# Designing a minibinder for EutQ

The target is the ethanolamine utilization protein EutQ from Gammaproteobacteria.

Target sequence: MIQPLAINVDQVRYTQRPLSGQARVKMGWSVPLEDEGPLLAGFARWDGDDSPYKILDYDEVLIVLEGHFGFQLESGERFEGGPHTTLRIPRDTAVKYFGTEAKVFFVITPPGE

Starting binder: MLSQEEILKLIARGKAALDAAREKLAKEGKARYRVIVIIEVPSEDSFTFNVQIFRPNSGKIYKSFSIRKPRSSLNQ

Backbone model:
Amino acid sequence: MIQPLAINVDQVRYTQRPLSGQARVKMGWSVPLEDEGPLLAGFARWDGDDSPYKILDYDEVLIVLEGHFGFQLESGERFEGGPHTTLRIPRDTAVKYFGTEAKVFFVITPPGE
Amino acid sequence: MLSQEEILKLIARGKAALDAAREKLAKEGKARYRVIVIIEVPSEDSFTFNVQIFRPNSGKIYKSFSIRKPRSSLNQ
Repeated sequence: MIQPLAINVDQVRYTQRPLSGQARVKMGWSVPLEDEGPLLAGFARWDGDDSPYKILDYDEVLIVLEGHFGFQLESGERFEGGPHTTLRIPRDTAVKYFGTEAKVFFVITPPGE
Repeated sequence: MLSQEEILKLIARGKAALDAAREKLAKEGKARYRVIVIIEVPSEDSFTFNVQIFRPNSGKIYKSFSIRKPRSSLNQ
């Protein structure tokens, strides 16, 4: 069952993500993946601007905590900002992420039935 | 280097791959599994769709596979 928690970023176990092109990406989950809850959440450290396009079957909301972070749509339109910027990516959106010494917090939903 | 038109075609093909994976998972009773399609262009002659399917609550990979195609297939 879902339990209450408080997780500081310093408690997060980061791992390197493959398939990130030339971007250096580490991420870790702060809301446990083992929960049956409607939300998954974690932190990412992102440095680099040439990641592959990814198509995600879930909704994602992020807040930039440090540095500069964003994403580019297939149209070429860019959405980005520095600390305290909120970013939203609807499911089925193709995005290419980029960041400069960025730290972000993200929340995703699982796909529906 | 990809043109804008090639990028749009690649993304359309990637979305089709994602939809196909979603359909198969739904028929298997796995509609809550997460699908990620990553589009890589490792050379001028080809591109690769990396399809990753994750278990809903553990985040562990259930299935992962790659589909590699010649770049000329974008004109078909």

All structures and binding effects described here are predicted by computation, and none has been measured.

## The helix and its neighboring strands

In what direction, if any, would changing the binder's arginine 22 to valine and valine 37 to methionine move binding?

Result: Sharply downward, by prediction. Arg22 had formed a salt bridge with target Asp57, and Val37 a backbone hydrogen bond with target Ile55. Valine cannot supply that bridge, but the design has no reliable pose, and either replacement could be responsible. The start remains the incumbent.

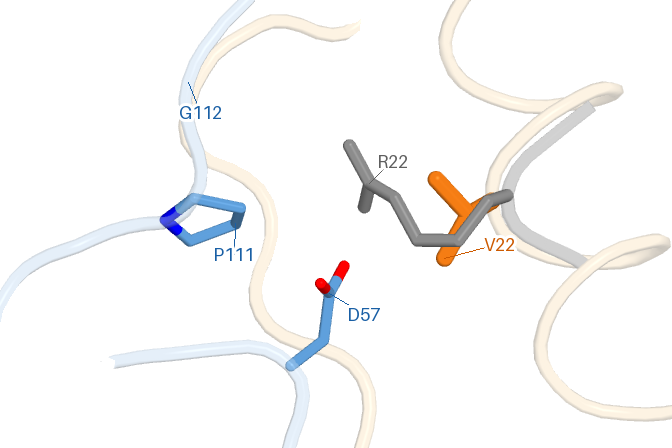
Arginine 22 to valine, overlaid on the earlier pose, with the old side chain gray, the new one orange, and target Asp57, Pro111 and Gly112 blue. Throughout, dashed lines are the polar contacts of just the one model drawn; a bond that most other predictions lack is treated as absent in the text.

Does a design with leucine 8 to tyrosine and arginine 22 to tyrosine hold the target more tightly?

Result: Seemingly not; its predicted grip loosens greatly. Leu8 had rested against target Glu74, and position 22 again loses its charge. The binder cannot be placed with confidence, so the incumbent stays.

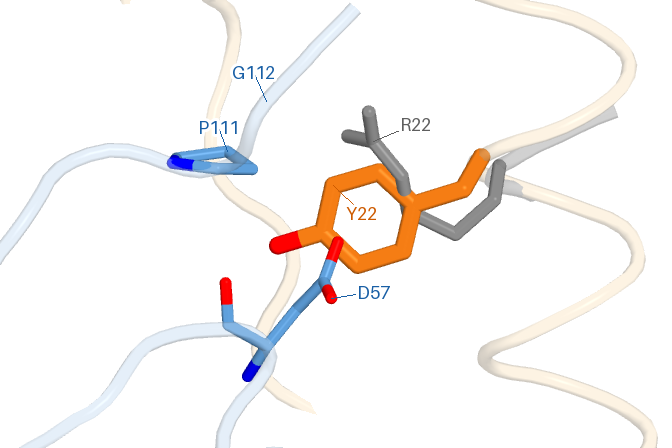
Arginine 22 to tyrosine, overlaid near target Asp57, Pro111 and Gly112.

Do isoleucine 11 to aspartate and valine 37 to tyrosine affect binding?

Result: They seem to: predicted binding weakens severely, and both are dropped. Ile11 had nestled among target Tyr53, Glu74 and Ala94, where a negative charge is plausibly unwelcome. No dependable pose emerges, and the bulky tyrosine may also contribute.

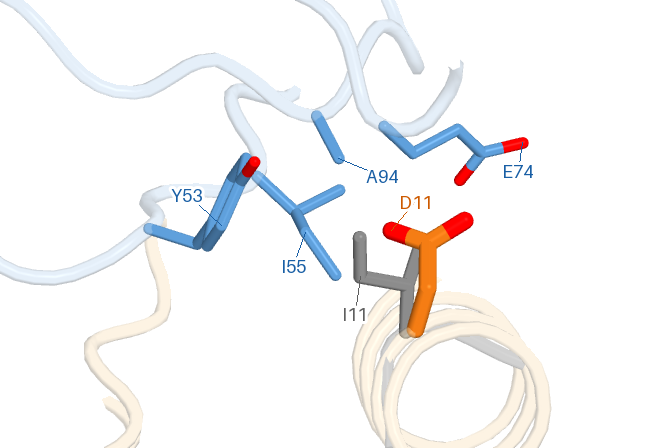
Isoleucine 11 to aspartate, overlaid near target Tyr53, Ile55, Glu74 and Ala94.

Which way, if any, would lysine 15 to arginine move binding?

Result: Upward, in the model. Lys15 lay against target Ile55, whereas Arg15 makes a salt bridge with target Glu74 and a hydrogen bond to the backbone of target Asp92. Arginine's broad guanidinium group probably helps by reaching both partners. This design becomes the incumbent.

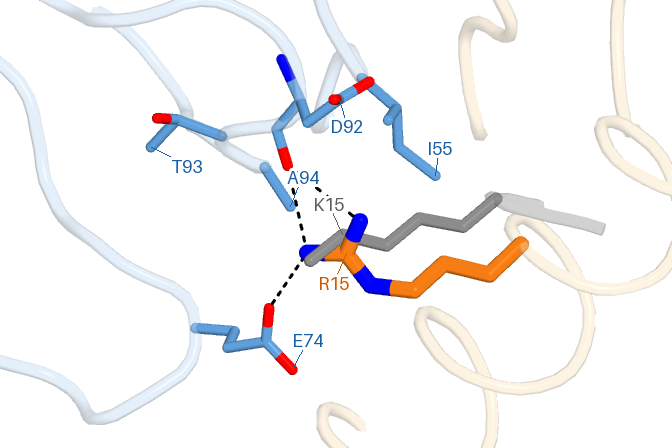
Lysine 15 to arginine, with target Ile55, Glu74, Asp92, Thr93 and Ala94.

Does the binder hold on more tightly with isoleucine 39 to valine and glutamine 52 to arginine?

Result: Yes, by prediction, and both carry forward. Val39 gives up side-chain packing but keeps the backbone bond to target Tyr53. Gln52 only grazed target Leu19, while the longer Arg52 hydrogen-bonds to the backbone of target Glu113. The credit cannot be divided between them.

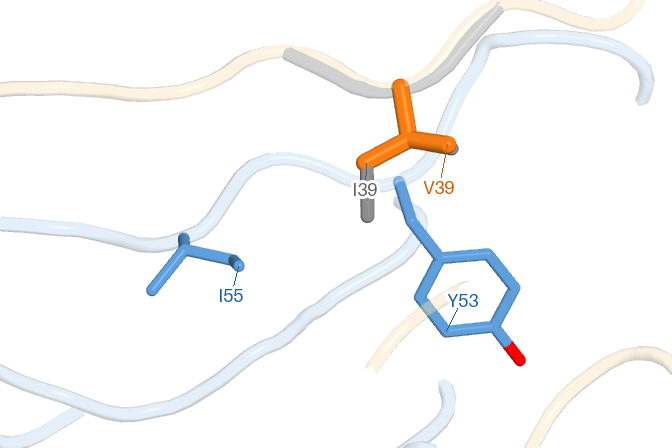
Isoleucine 39 to valine, with target Tyr53 and Ile55.

## The paired strand and its surroundings

Is binding affected by arginine 34 to methionine together with isoleucine 38 to tyrosine?

Result: Apparently: computed binding is far weaker, and the incumbent stands. Arg34 had hydrogen-bonded to the target backbone at Asp57 and Pro111, which methionine's side chain cannot do. Ile38 had fitted against target Leu19, Pro52 and Lys54, where tyrosine may be too large. There is no trustworthy pose to check either idea.

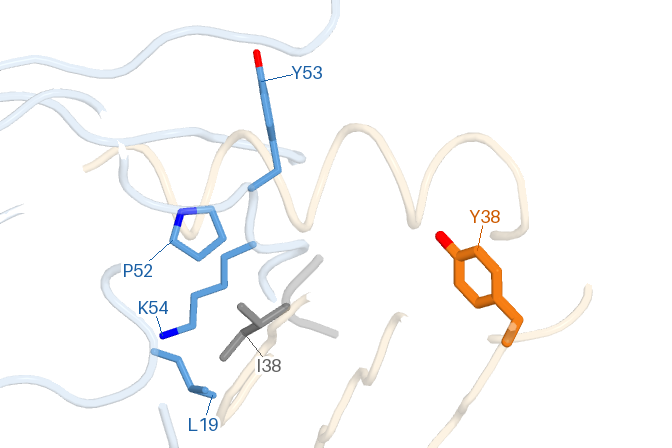
Isoleucine 38 to tyrosine, overlaid near target Leu19, Pro52, Tyr53 and Lys54.

In what direction, if any, would valine 37 to methionine alone move binding?

Result: Downward, by prediction, so valine stays. Met37 keeps the backbone bond to target Ile55 and adds packing there, while binder Ile36 loses touch with target Glu113. Valine, branched next to the backbone, may suit a strand better.

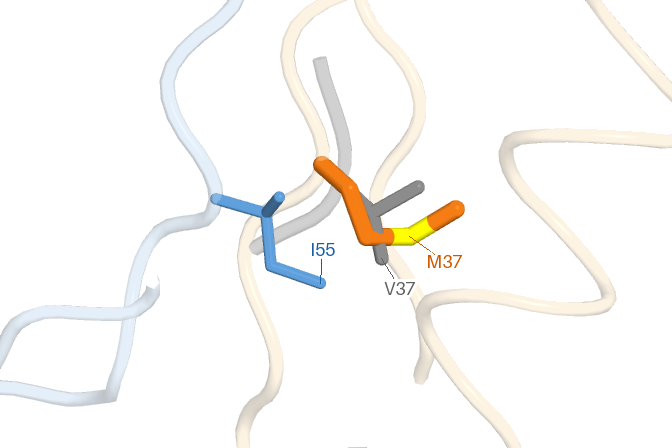
Valine 37 to methionine, with target Ile55.

Does a design with leucine 18 to glutamine and isoleucine 36 to threonine grip more tightly?

Result: Seemingly yes; modelled binding improves, making this the incumbent. Gln18 only brushes target Ile55, where Leu18 had packed, and binder Val37 now rests on that residue. Thr36 keeps target Asp57 and Tyr58, trading Lys54 and Glu113 for Leu56. More polar side chains may suit the surroundings of Asp57, though neither replacement is tested alone.

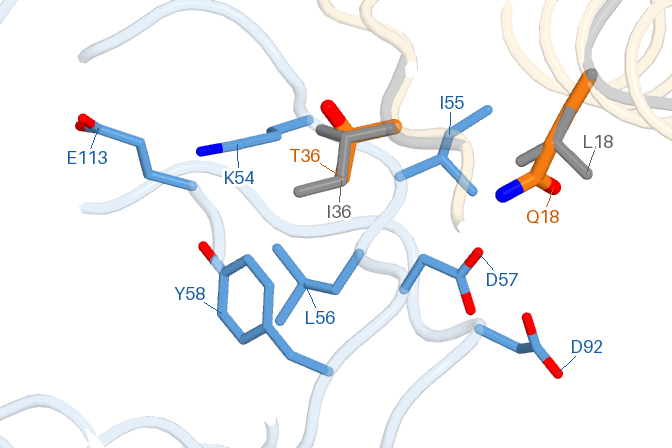
Isoleucine 36 to threonine and leucine 18 to glutamine, with target Lys54 through Tyr58, Asp92 and Glu113.

Do isoleucine 7 to threonine, isoleucine 11 to valine, glutamate 40 to leucine and lysine 60 to arginine affect binding?

Result: They seem to: predicted binding improves, and all four join the incumbent. Thr7 touches target Glu74 as well as Tyr53, and Val11 keeps isoleucine's partners. Leu40 adds target Leu19 to the existing Pro52 contact, a sensible nonpolar match. Lys60 had skimmed target Leu33, while Arg60 forms a salt bridge with target Glu36. Any of these could contribute.

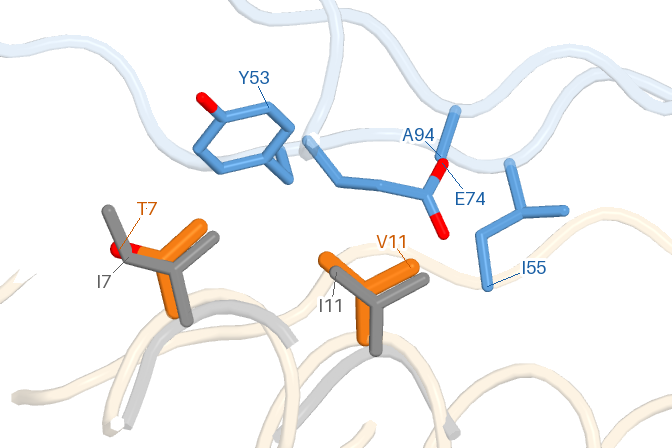
Isoleucine 11 to valine and isoleucine 7 to threonine, with target Tyr53, Ile55, Glu74 and Ala94.

## Around the target's C-terminal loop

Which way, if any, would arginine 34 to phenylalanine and serine 58 to isoleucine move binding?

Result: Steeply downward, in the model, and neither is kept. Phenylalanine cannot make arginine's side-chain hydrogen bonds, and isoleucine adds bulk where Ser58 lightly met target Leu33 and Pro111. The design finds no convincing placement, leaving the cause open.

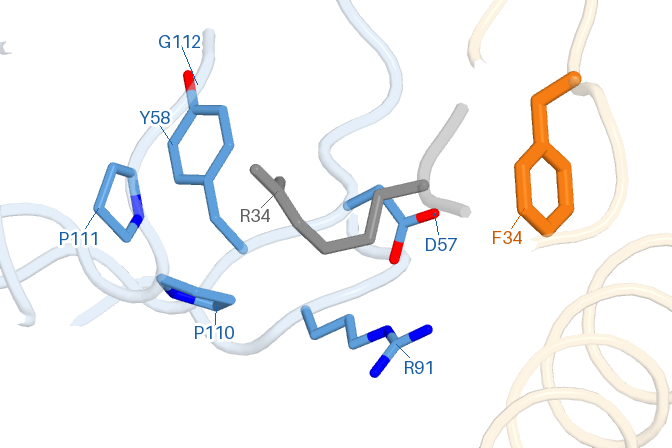
Arginine 34 to phenylalanine, overlaid near target Asp57, Tyr58, Arg91 and Pro110 through Gly112.

Does the design with only arginine 34 to glutamate hold on more tightly?

Result: Seemingly not; its predicted grip loosens greatly, so arginine stays. Glu34 touches target Asp57, Tyr58 and Pro111, but the hydrogen bonds to the Asp57 and Pro111 backbone vanish. Backbone carbonyls need donors, which likely explains why arginine suits this site and fits the methionine and phenylalanine designs too.

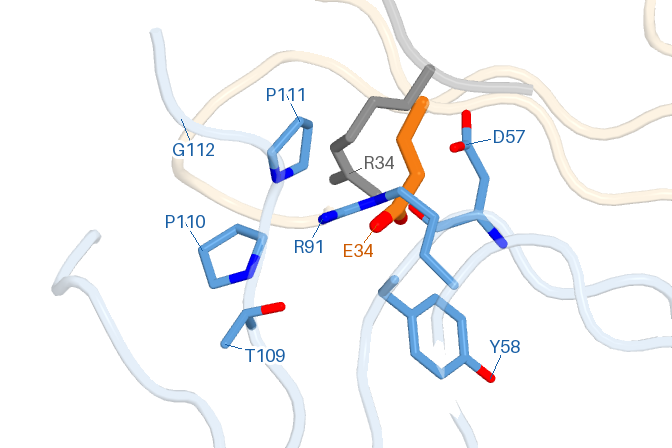
Arginine 34 to glutamate, with target Asp57, Tyr58, Arg91 and Thr109 through Gly112.

Does phenylalanine 54 to tyrosine affect binding?

Result: It seems to: computed binding weakens, and the incumbent remains. Both rings lie against target Gly112 and Glu113, and tyrosine even adds a hydrogen bond to the latter's backbone. The contacts do not explain the loss.

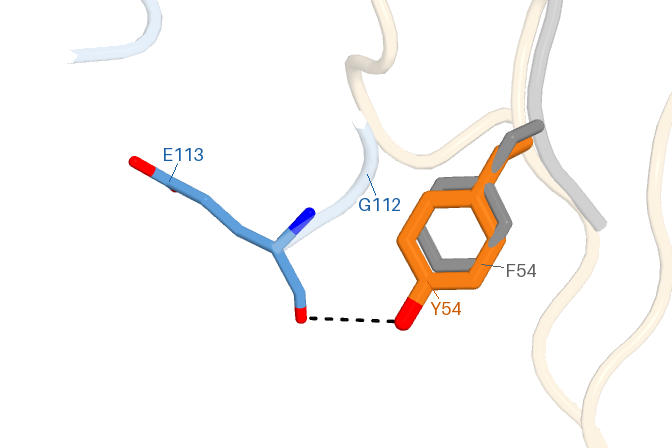
Phenylalanine 54 to tyrosine, with target Gly112 and Glu113.

In what direction, if any, would arginine 15 to leucine, arginine 22 to lysine, arginine 34 to alanine and arginine 52 to threonine move binding?

Result: Far downward, by prediction, and all are discarded. These arginines had supplied salt bridges to target Glu74, Asp57 and Asp92, plus hydrogen bonds to the target backbone. Dismantling that network probably explains why no credible pose remains, although individual costs are unknown.

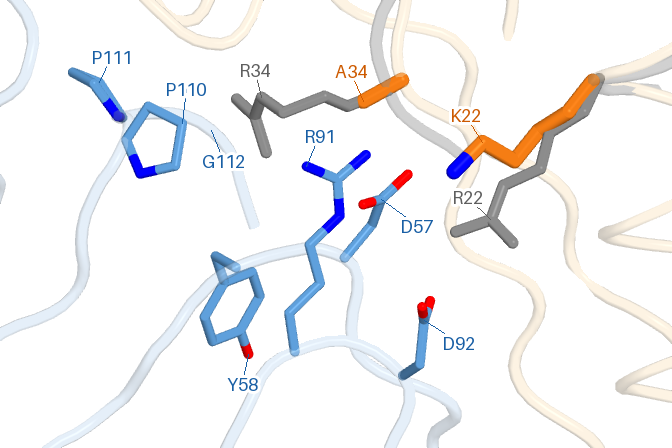
Arginine 34 to alanine and arginine 22 to lysine, overlaid near target Asp57, Tyr58, Arg91, Asp92 and Pro111.

Does glycine 59 to methionine give a tighter hold?

Result: Seemingly not; the modelled hold is much looser, so glycine stays. Gly59 hardly met the target, whereas Met59 presses against its Leu33, Leu40 and Pro111 through Glu113. The added contacts do not account for the decline; perhaps the binder's loop needs glycine's flexibility or small size.

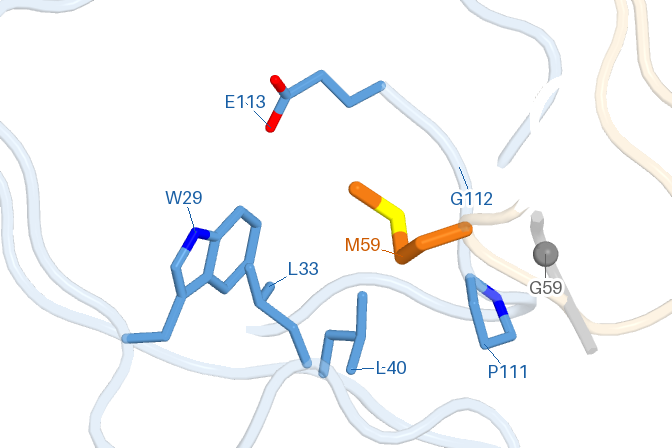
Glycine 59 to methionine, with target Trp29, Leu33, Leu40 and Pro111 through Glu113.

## Along the strand and at the helix tip

Do glutamine 4 to aspartate, arginine 34 to glycine, valine 37 to proline and leucine 40 to phenylalanine affect binding?

Result: They seem to: predicted binding falls sharply, and none is retained. Asp4 trades hydrogen bonds to the target backbone at Glu74 and Ser75 for a salt bridge with target Lys96. Gly34 makes no lasting contact, and Phe40 loses target Pro52. Pro37, lacking an amide hydrogen, loses the backbone bond to target Ile55. Several losses probably combine.

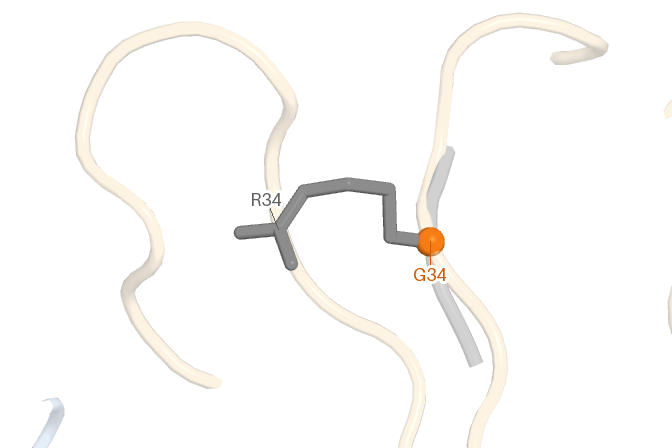
Arginine 34 to glycine, with the earlier binder overlaid on the new pose and no target residue near enough to draw.

Which way, if any, would threonine 36 to leucine and leucine 40 to glycine move binding?

Result: Strongly downward, as computed, so the incumbent stands. Leu36 gains target Lys54 but leaves Asp57 and Tyr58, while Gly40 loses target Leu19 and scarcely reaches Pro52. Binder Arg22 also loses its bridge to target Asp57. New backbone bonds to target Glu113 apparently fail to compensate.

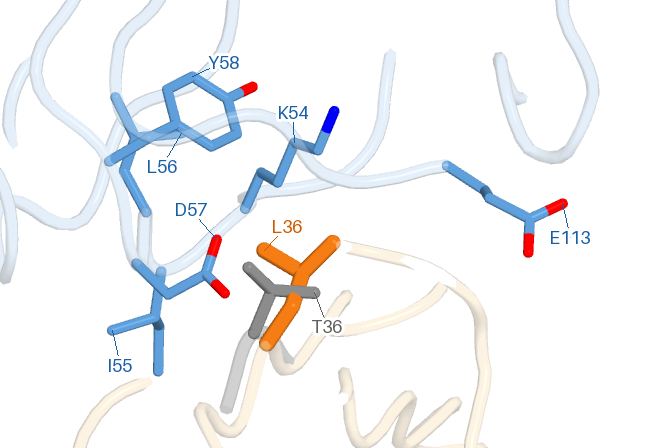
Threonine 36 to leucine, with target Lys54 through Tyr58 and Glu113.

## The whole interface

The best design carries Thr7, Val11, Arg15, Gln18, Thr36, Val39, Leu40, Arg52 and Arg60. It is predicted to bind far better than the start, with a confidently modelled interface.

Final binder: MLSQEETLKLVARGRAAQDAAREKLAKEGKARYRVTVIVLVPSEDSFTFNVRIFRPNSGRIYKSFSIRKPRSSLNQ

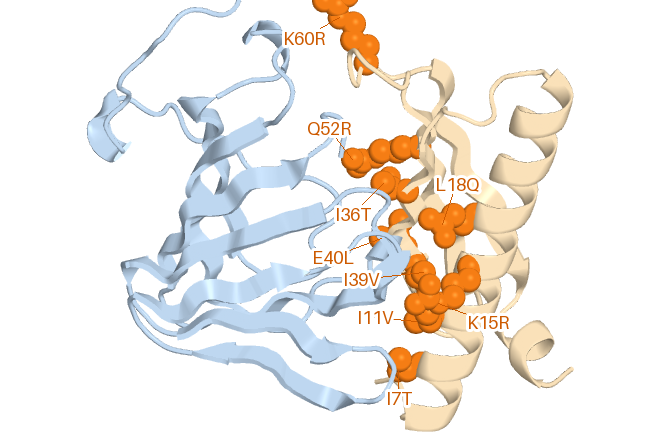
The final complex, with the target pale blue, the binder pale orange, and side chains that differ from the start as orange spheres.

The predictions favor a binder strand whose backbone at positions 35, 37 and 39 bonds to target Asp57, Ile55 and Tyr53. Compact, branched residues suit positions 36 to 39, and nonpolar Ile38 and Leu40 cover target Leu19 and Pro52. On the helix, Thr7, Leu8 and Val11 provide uncharged packing around target Tyr53 and Glu74.

Around this core, the predictions favor arginines facing the target's carboxylates and exposed backbone. The evidence is clearest at binder positions 15 and 34, each changed alone; support at 22, 52 and 60 comes only from combined replacements.

They disfavor losing the hydrogen-bond donor at 34, methionine at 37 or 59, tyrosine at 54, and probably proline or glycine within the paired strand. Extra contacts alone do not ensure better predicted binding.